# Changing a helical minibinder against human Hikeshi

The surface of human Protein Hikeshi (HIKESHI) considered here was made mostly of strands and loops, with a mixture of nonpolar and charged side chains.

Target sequence: MFGCLVAGRLVQTAAQQVAEDKFVFDLPDYESINHVVVFMLGTIPFPEGMGGSVYFSYPDSNGMPVWQLLGFVTNGKPSAIFKISGLKSGEGSQHPFGAMNIVRTPSVAQIGISVELLDSMAQQTPVGNAAVSSVDSFTQFTQKMLDNFYNFASSFAVSQAQMTPSPSEMFIPANVVLKWYENFQRRLAQNPLFW

Starting binder, 97 residues: SDRERLILLAKWAAILLRKALRLARQGNTEEAKELIEKAIKYLRIIEKLATTPEEEEIVEQAIEAAQEALQLLEQGKPDEVEEILQEAIELLEELIQ

Predicted structure:
């Protein structure tokens, strides 16, 4: 249903379903995280008249979760980037995760997604400047992630003269990675939501 | 895969029925009916995707329960609607596993 991405980490696509309409991603070492991307997975959108309220939770000094409303994802805005770097000492928000008042490991935060009626969501107010422009910001973030991937993969490219043969090793020609990268960038520029 | 689509549709249908149950408890009968009708649309798609006799029987029972809930809402019997919607939700949870 949902995905969660932090720059420099593997994408999470297996949210923990903690209720029928509530989904959670764990964020270990959350103090090093500045932005989180939340997005819709799959080909089947929210039911008509529904959307997702996105929350950030971190443990207080007693290990009790403090929940804060970051913003929303909807069929009209199926992905969003949230700034969390300034939220780690803020006031709690009203939230629907009350049954999850479990003491947490001090270094682990959570992203919570609550599926709700759009009319109910319209009455909710996100904390501070957590939300960033969903489409333009997601496109810029995706570009930075693709650049990072290309630079990382290219650092492992070796010439044929430098290779030590091994039966268990596989090699990817650097041109294949570059072609994939250029194609992905072009498609993303034409339609930021093609993915 | 058809299995992945079936699970996703079943999850959406369960969410719709859960929200309908809450609306019915609040006396918002017409809104509850609208959500149940949307859930039935998803259940009929699931019926076409079902590949085992067990899946087919589960979805048929879920449709019947949802249709009975609509009738009970029209009759003003909210207590009986709650039990029937809970049954439909449990059937969908079984289908998702």
């Amino acid at each position: 249903m949902f995905g969660c991405l932090v720059a420099g980490r593997l994408v999470q696509t297996a949210a923990q379903q903690v209720a029928e309409d509530k989904f959670v991603f764990d964020l270990p070492d959350y103090e090093s995280i500045n932005h989180v991307v939340v997005f819709m997975l799959g080909t089947i959108p929210f039911p008509e008249g529904m959307g997702g309220s996105v929350y950030f939770s971190y443990p207080d000094s007693n290990g009790m979760p403090v929940w804060q409303l970051l913003g929303f994802v909807t069929n009209g805005k199926p992905s969003a980037i949230f700034k969390i770097s300034g939220l780690k000492s803020g006031e709690g928000s009203q939230h629907p995760f009350g049954a999850m008042n479990i003491v947490r490991t001090p270094s682990v935060a959570q992203i919570g997604i609550s599926v709700e009626l759009l009319d109910s969501m319209a009455q909710q107010t996100p904390v501070g400047n957590a939300a960033v422009s969903s489409v333009d910001s997601f496109t810029q973030f995706t570009q930075k992630m693709l650049d990072n991937f290309y630079n990382f993969a290219s650092s492992f490219a070796v010439s044929q003269a430098q290779m030590t043969p091994s039966p268990s090793e596989m090699f990817i020609p650097a041109n294949v990675v570059l072609k994939w990268y250029e194609n992905f960038q072009r498609r993303l520029a034409q339609n930021p939501l093609f993915w | 895969s058809d299995r992945e689509r079936l699970i996703l549709l079943a999850k959406w249908a369960a969410i719709l029925l859960r929200k309908a149950l809450r609306l019915a408890r609040q006396g918002n009968t017409e809104e509850a009916k609208e959500l149940i009708e949307k859930a039935i649309k998803y259940l009929r798609i699931i019926e076409k995707l079902a590949t085992t006799p067990e899946e087919e029987e589960i979805v048929e029972q879920a449709i019947e329960a949802a249709q009975e809930a609509l009738q009970l809402l029209e009759q003003g019997k909210p207590d009986e609607v709650e039990e029937i919607l809970q049954e439909a939700i449990e059937l969908l949870e079984e289908l998702i596993q």

Every structure and binding outcome below was predicted, and none was measured. Each mutant was built on the best binder so far, called the reference, and compared with it. All changes were in the binder.

## Isoleucine 15 to methionine, lysine 41 to leucine, isoleucine 45 to arginine

The starting binder could not be placed reliably on Hikeshi, so the old contacts were unknown. The predicted outcome was a loss of binding, and the changes were dropped. The mutant's placement was also uncertain, leaving no structural explanation.

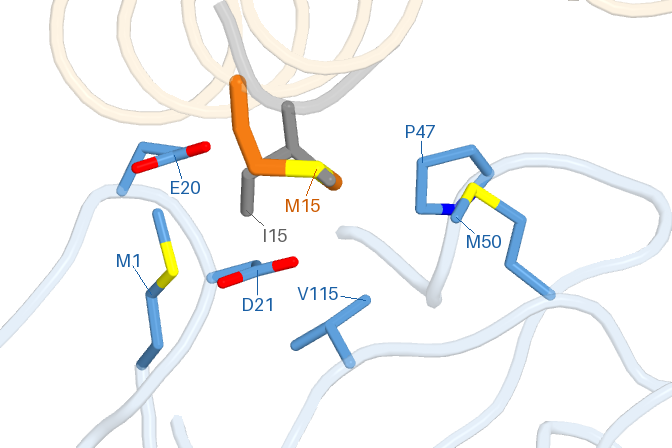
Isoleucine 15 to methionine, with the old side chain gray, the new one orange, and target residues including Glu20, Met50 and Val115 blue. Throughout, dashed lines are the polar contacts of just the one model drawn; a bond that most other predictions lack is treated as absent in the text.

## Leucine 23 to tyrosine, lysine 41 to leucine, isoleucine 45 to arginine

Again, the old residues had no known partners. These changes were expected to improve binding slightly, and the mutant became the reference. Tyr23 grazed target Leu117, while Leu41 and Arg45 made no lasting contact, which explained little.

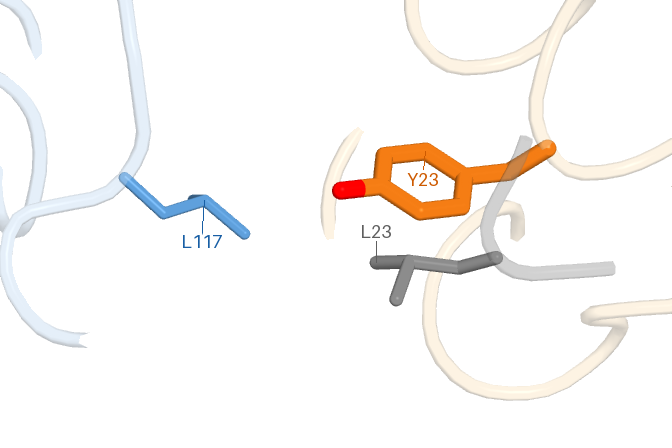
Leucine 23 to tyrosine, with target Leu117.

## Tyrosine 23 to leucine, glutamine 26 to leucine

In helix 1, Tyr23 had brushed target Leu117, and Gln26 had no regular partner. The mutant came out slightly ahead in the prediction and was kept. Neither position gained contacts, but binder Ile15 now met target Met50, and binder Lys19 formed a salt bridge with target Glu116. A small shift in seating may have helped.

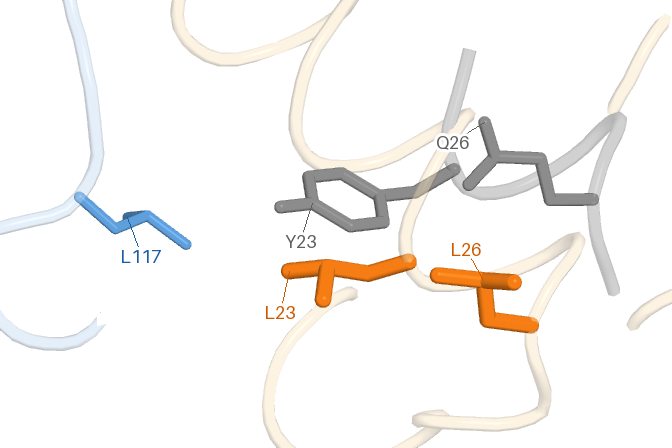
Tyrosine 23 to leucine and glutamine 26 to leucine, with target Leu117.

## Leucine 16 to methionine, leucine 26 to glutamine

Leu16 had rested against target Pro47 and Met50, while Leu26 was unengaged. Against the reference, predicted binding was stronger, and both changes were carried forward. Met16 touched only Pro47, and the two contacts just gained disappeared, so the contacts did not explain the improvement.

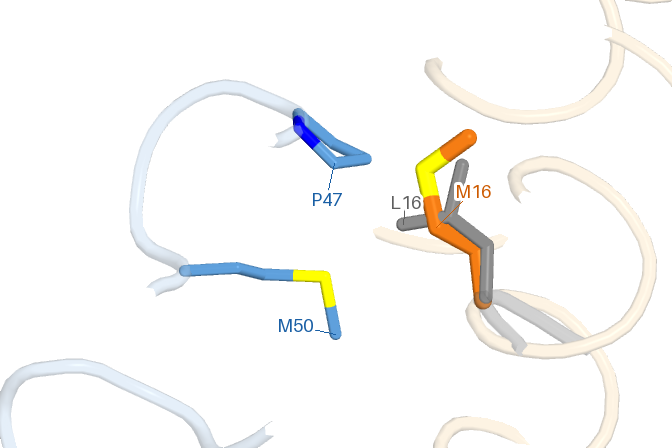
Leucine 16 to methionine, with target Pro47 and Met50.

## Leucine 9 to alanine, methionine 16 to leucine

Leu9 had covered target Ile44, and Met16 had touched target Pro47. The pair was expected to weaken binding greatly and was discarded. The binder no longer had a reliable placement. Alanine may have been too short to cover Ile44, although its effect was not isolated.

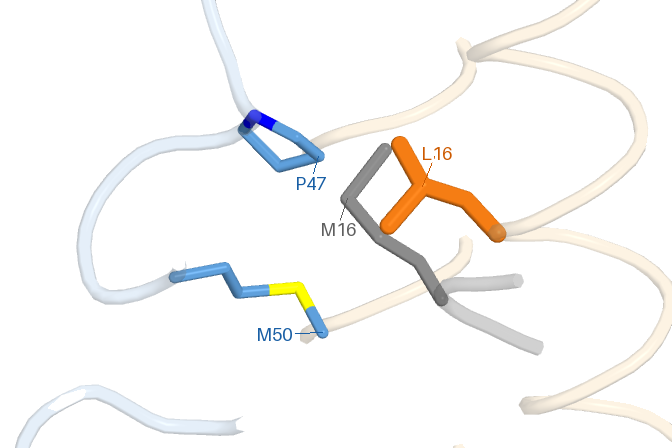
Methionine 16 to leucine, with target Pro47 and Met50.

## Isoleucine 15 to leucine, methionine 16 to leucine

Ile15 had nestled against target Glu20, Asp21 and Val115, with Met16 on target Pro47. This mutant was predicted to fall far behind the reference, which stayed. Its placement was again uncertain. Leucine branches differently from isoleucine and perhaps fitted position 15 poorly, but either change could have contributed.

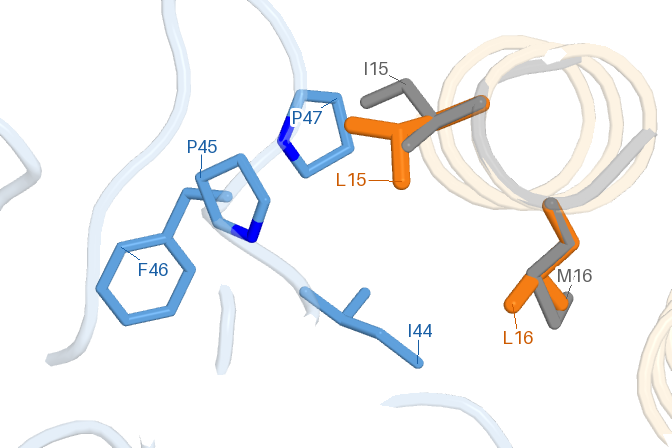
Isoleucine 15 to leucine and methionine 16 to leucine, with the old binder laid onto the new pose beside target Ile44, Pro45, Phe46 and Pro47.

## Tryptophan 12 to phenylalanine

Trp12, in helix 1, had contacted target Met1, Met40, Val115 and the loop from Ile44 to Pro47, hydrogen bonding to the backbone of Ile44 and Pro45. The modelled grip neither tightened nor loosened appreciably, and tryptophan stayed. Phe12 lost the hydrogen bonds, Met40 and Val115, but still lay against Met1 and the loop. Aromatic packing therefore seemed more important than those bonds.

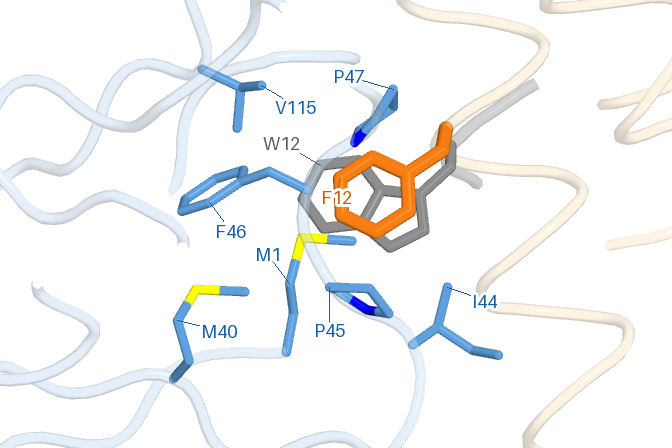
Tryptophan 12 to phenylalanine, with target Met1, Met40, Ile44 through Pro47, and Val115.

## Leucine 41 to glutamate, glutamate 93 to lysine

Leu41 had no stable contact, while Glu93, in helix 4, sat near the similarly negative target Glu20. The outcome was a large predicted gain in binding, giving a new reference. Lys93 formed a salt bridge with Glu20, and binder Ile89 also settled against that residue. Turning repulsion into attraction was the likeliest reason, though Glu41, still without a target partner, was not tested separately.

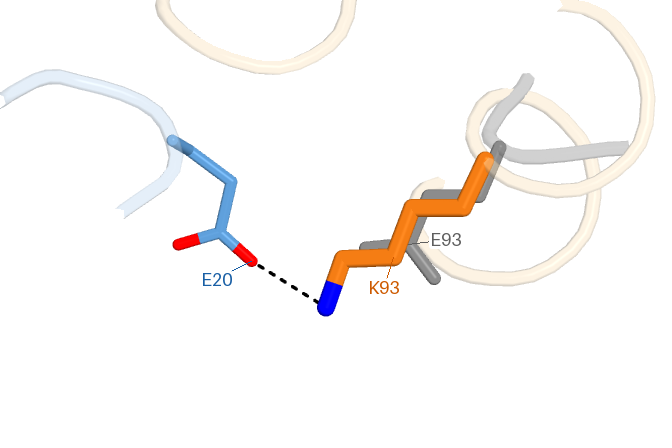
Glutamate 93 to lysine, with target Glu20.

## Arginine 5 to phenylalanine, lysine 38 to tyrosine, isoleucine 89 to arginine

Arg5 had skimmed target Thr43 and Ile44, Lys38 had hydrogen bonded to the backbone of target Glu48, and Ile89 had touched target Glu20. With these changes, predicted binding stayed about put, as did the reference. Phe5 lay on Ile44, Tyr38 met target Pro47 and Glu48, and Arg89 paired with Glu20. Contacts lost by binder Leu8 and Trp12 may have offset these additions.

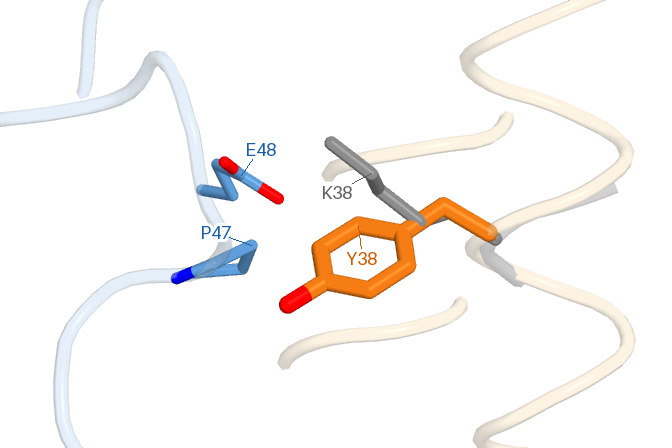
Lysine 38 to tyrosine, with target Pro47 and Glu48.

## Leucine 8 to isoleucine, methionine 16 to leucine, arginine 22 to glutamate, glutamate 31 to arginine

Leu8 had touched target Met1 and Ile44, and Met16 target Pro47 and Met50. Arg22 had paired with target Asp21 while lying near target Lys22, and Glu31 had faced target Asp119. Compared with the reference, computed binding was stronger, and all four changes were kept.

Arg31 made a salt bridge with Asp119, plausibly another repulsion turned to advantage, although Glu22 now faced a like charge in Asp21. Ile8 retained Ile44, and binder Lys11 gained a hydrogen bond to target Gln17. Leu16 kept both partners, suggesting that leucine here was not inherently harmful. No single change could be credited.

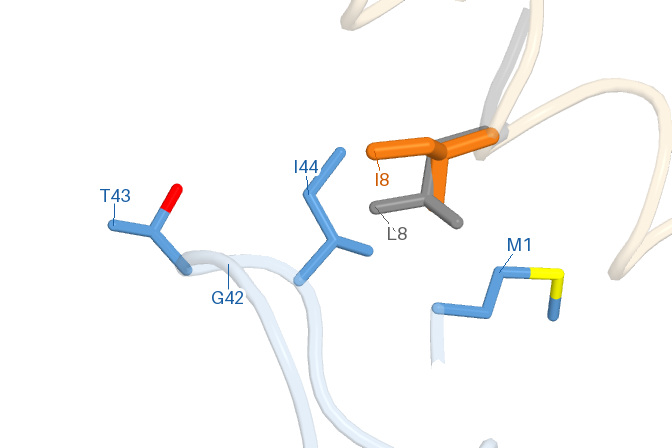
Leucine 8 to isoleucine, with target Met1, Gly42, Thr43 and Ile44.

## Leucine 9 to alanine, leucine 35 to phenylalanine

Leu9 had leaned on target Ile44, and Leu35, in helix 2, had just reached target Leu117. The changes were expected to weaken binding sharply and were dropped. Phe35 sat more fully against Leu117, but Ala9 and binder Arg5 both let go of Ile44. Losses there and elsewhere may have outweighed the added packing.

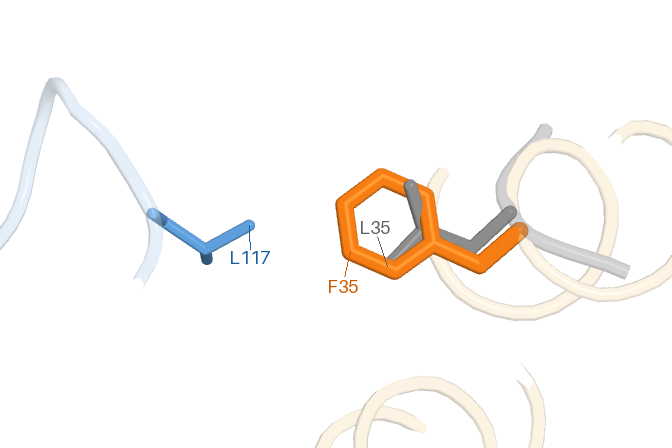
Leucine 35 to phenylalanine, with target Leu117.

## Leucine 9 to alanine, glutamine 86 to arginine, glutamate 90 to lysine

Leu9 had covered target Ile44. In helix 4, Gln86 was unengaged and Glu90 lay near target Glu20. The mutant came out behind in the prediction and was set aside. None of the new side chains held a target contact. Alanine 9 had now appeared in three weakened mutants, pointing to a need for nonpolar bulk there.

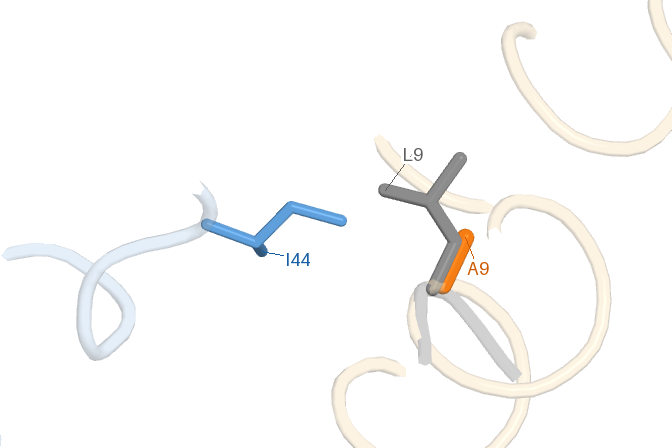
Leucine 9 to alanine, with target Ile44.

## Glutamate 30 to lysine, lysine 38 to arginine

In helix 2, Glu30 had no consistent partner, and Lys38 had only brushed target Glu48. The modelled grip was essentially unchanged, so the reference remained. Arg38 lay against Glu48 and hydrogen bonded to its backbone, while Lys30 stayed free. Such a bond competes with water and perhaps added little.

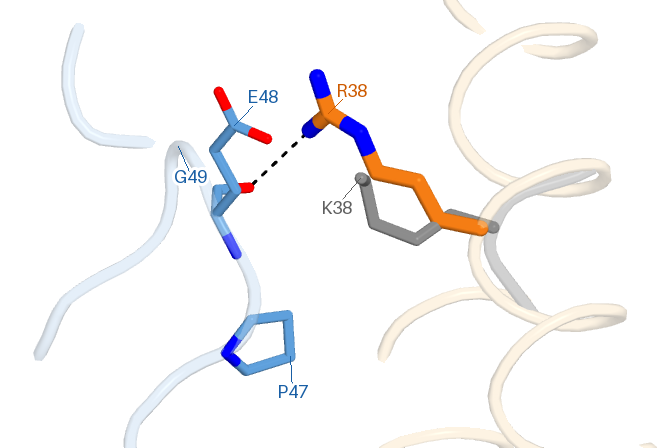
Lysine 38 to arginine, with target Pro47, Glu48 and Gly49.

## Tryptophan 12 to valine

Trp12 had spanned target Met1, Met40, Pro45, Phe46, Pro47 and Val115, with hydrogen bonds to the loop backbone. The predicted outcome was a loss of binding, and tryptophan was retained. Val12 reached only Pro47, and binder Arg5, Ile8 and Leu9 all left target Ile44. Since phenylalanine had been tolerated, a large ring was probably what seated helix 1 here.

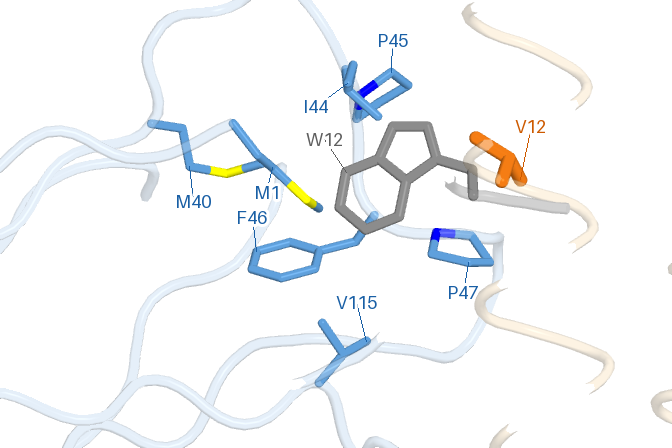
Tryptophan 12 to valine, with target Met1, Met40, Ile44 through Pro47, and Val115.

## Glutamate 34 to tyrosine, glutamate 90 to arginine, isoleucine 96 to tyrosine

Glu34 and Ile96 had no lasting contacts, and Glu90 had sat near target Glu20. With these changes, predicted binding went up slightly, and the mutant became the reference. Tyr34 hydrogen bonded to target Glu48, Tyr96 grazed target Gln17 and Glu20, and Arg90 made no stable contact. The new bond or reduced repulsion could have supplied the small gain.

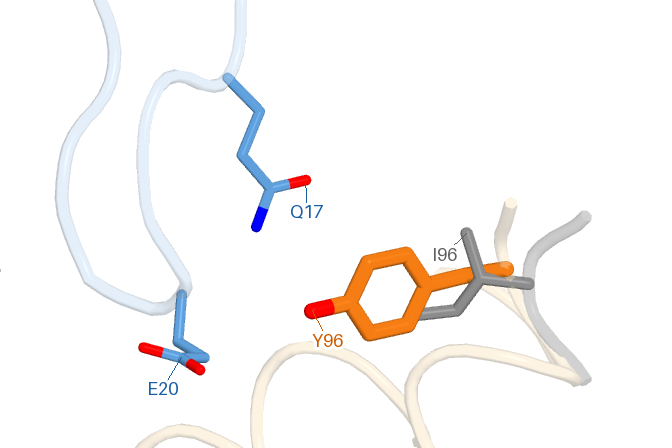
Isoleucine 96 to tyrosine, with target Gln17 and Glu20.

## The resulting binder and what Hikeshi favored

That last mutant was the best overall, with a confidently modelled interface and far better predicted binding than the start. It differed from the start by carrying Ile8, Glu22, Arg31, Tyr34, Glu41, Arg45, Arg90, Lys93 and Tyr96.

Final sequence: SDRERLIILAKWAAILLRKALELARQGNTERAKYLIEKAIEYLRRIEKLATTPEEEEIVEQAIEAAQEALQLLEQGKPDEVEEILQEAIRLLKELYQ

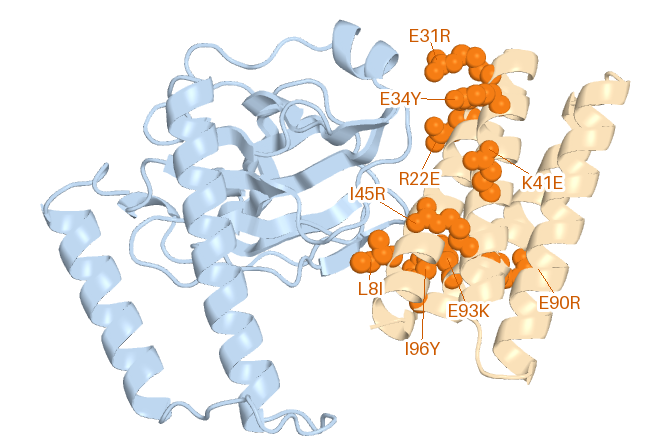
The whole final complex, with the target pale blue, the binder pale orange, and side chains that differ from the start as orange spheres.

The predictions favored a nonpolar face on binder helix 1. It had a large aromatic residue at position 12 against the target's Ile44 to Pro47 loop, Ile8 and Leu9 over target Ile44, and Ile15 against target Phe23, Met50 and Val115. Position 16 met target Pro47 with leucine or methionine, depending on the accompanying changes.

Around that face, the favored designs answered the target's acidic residues with positive charges: binder Lys93 and Arg18 for Glu20, Lys19 for Asp21, and Arg31 for Asp119. The predictions argued against small side chains at binder positions 9 and 12 and, less certainly, against replacing Ile15 or placing acids at positions 31 and 93. Extra contacts from position 38 brought no evident predicted benefit.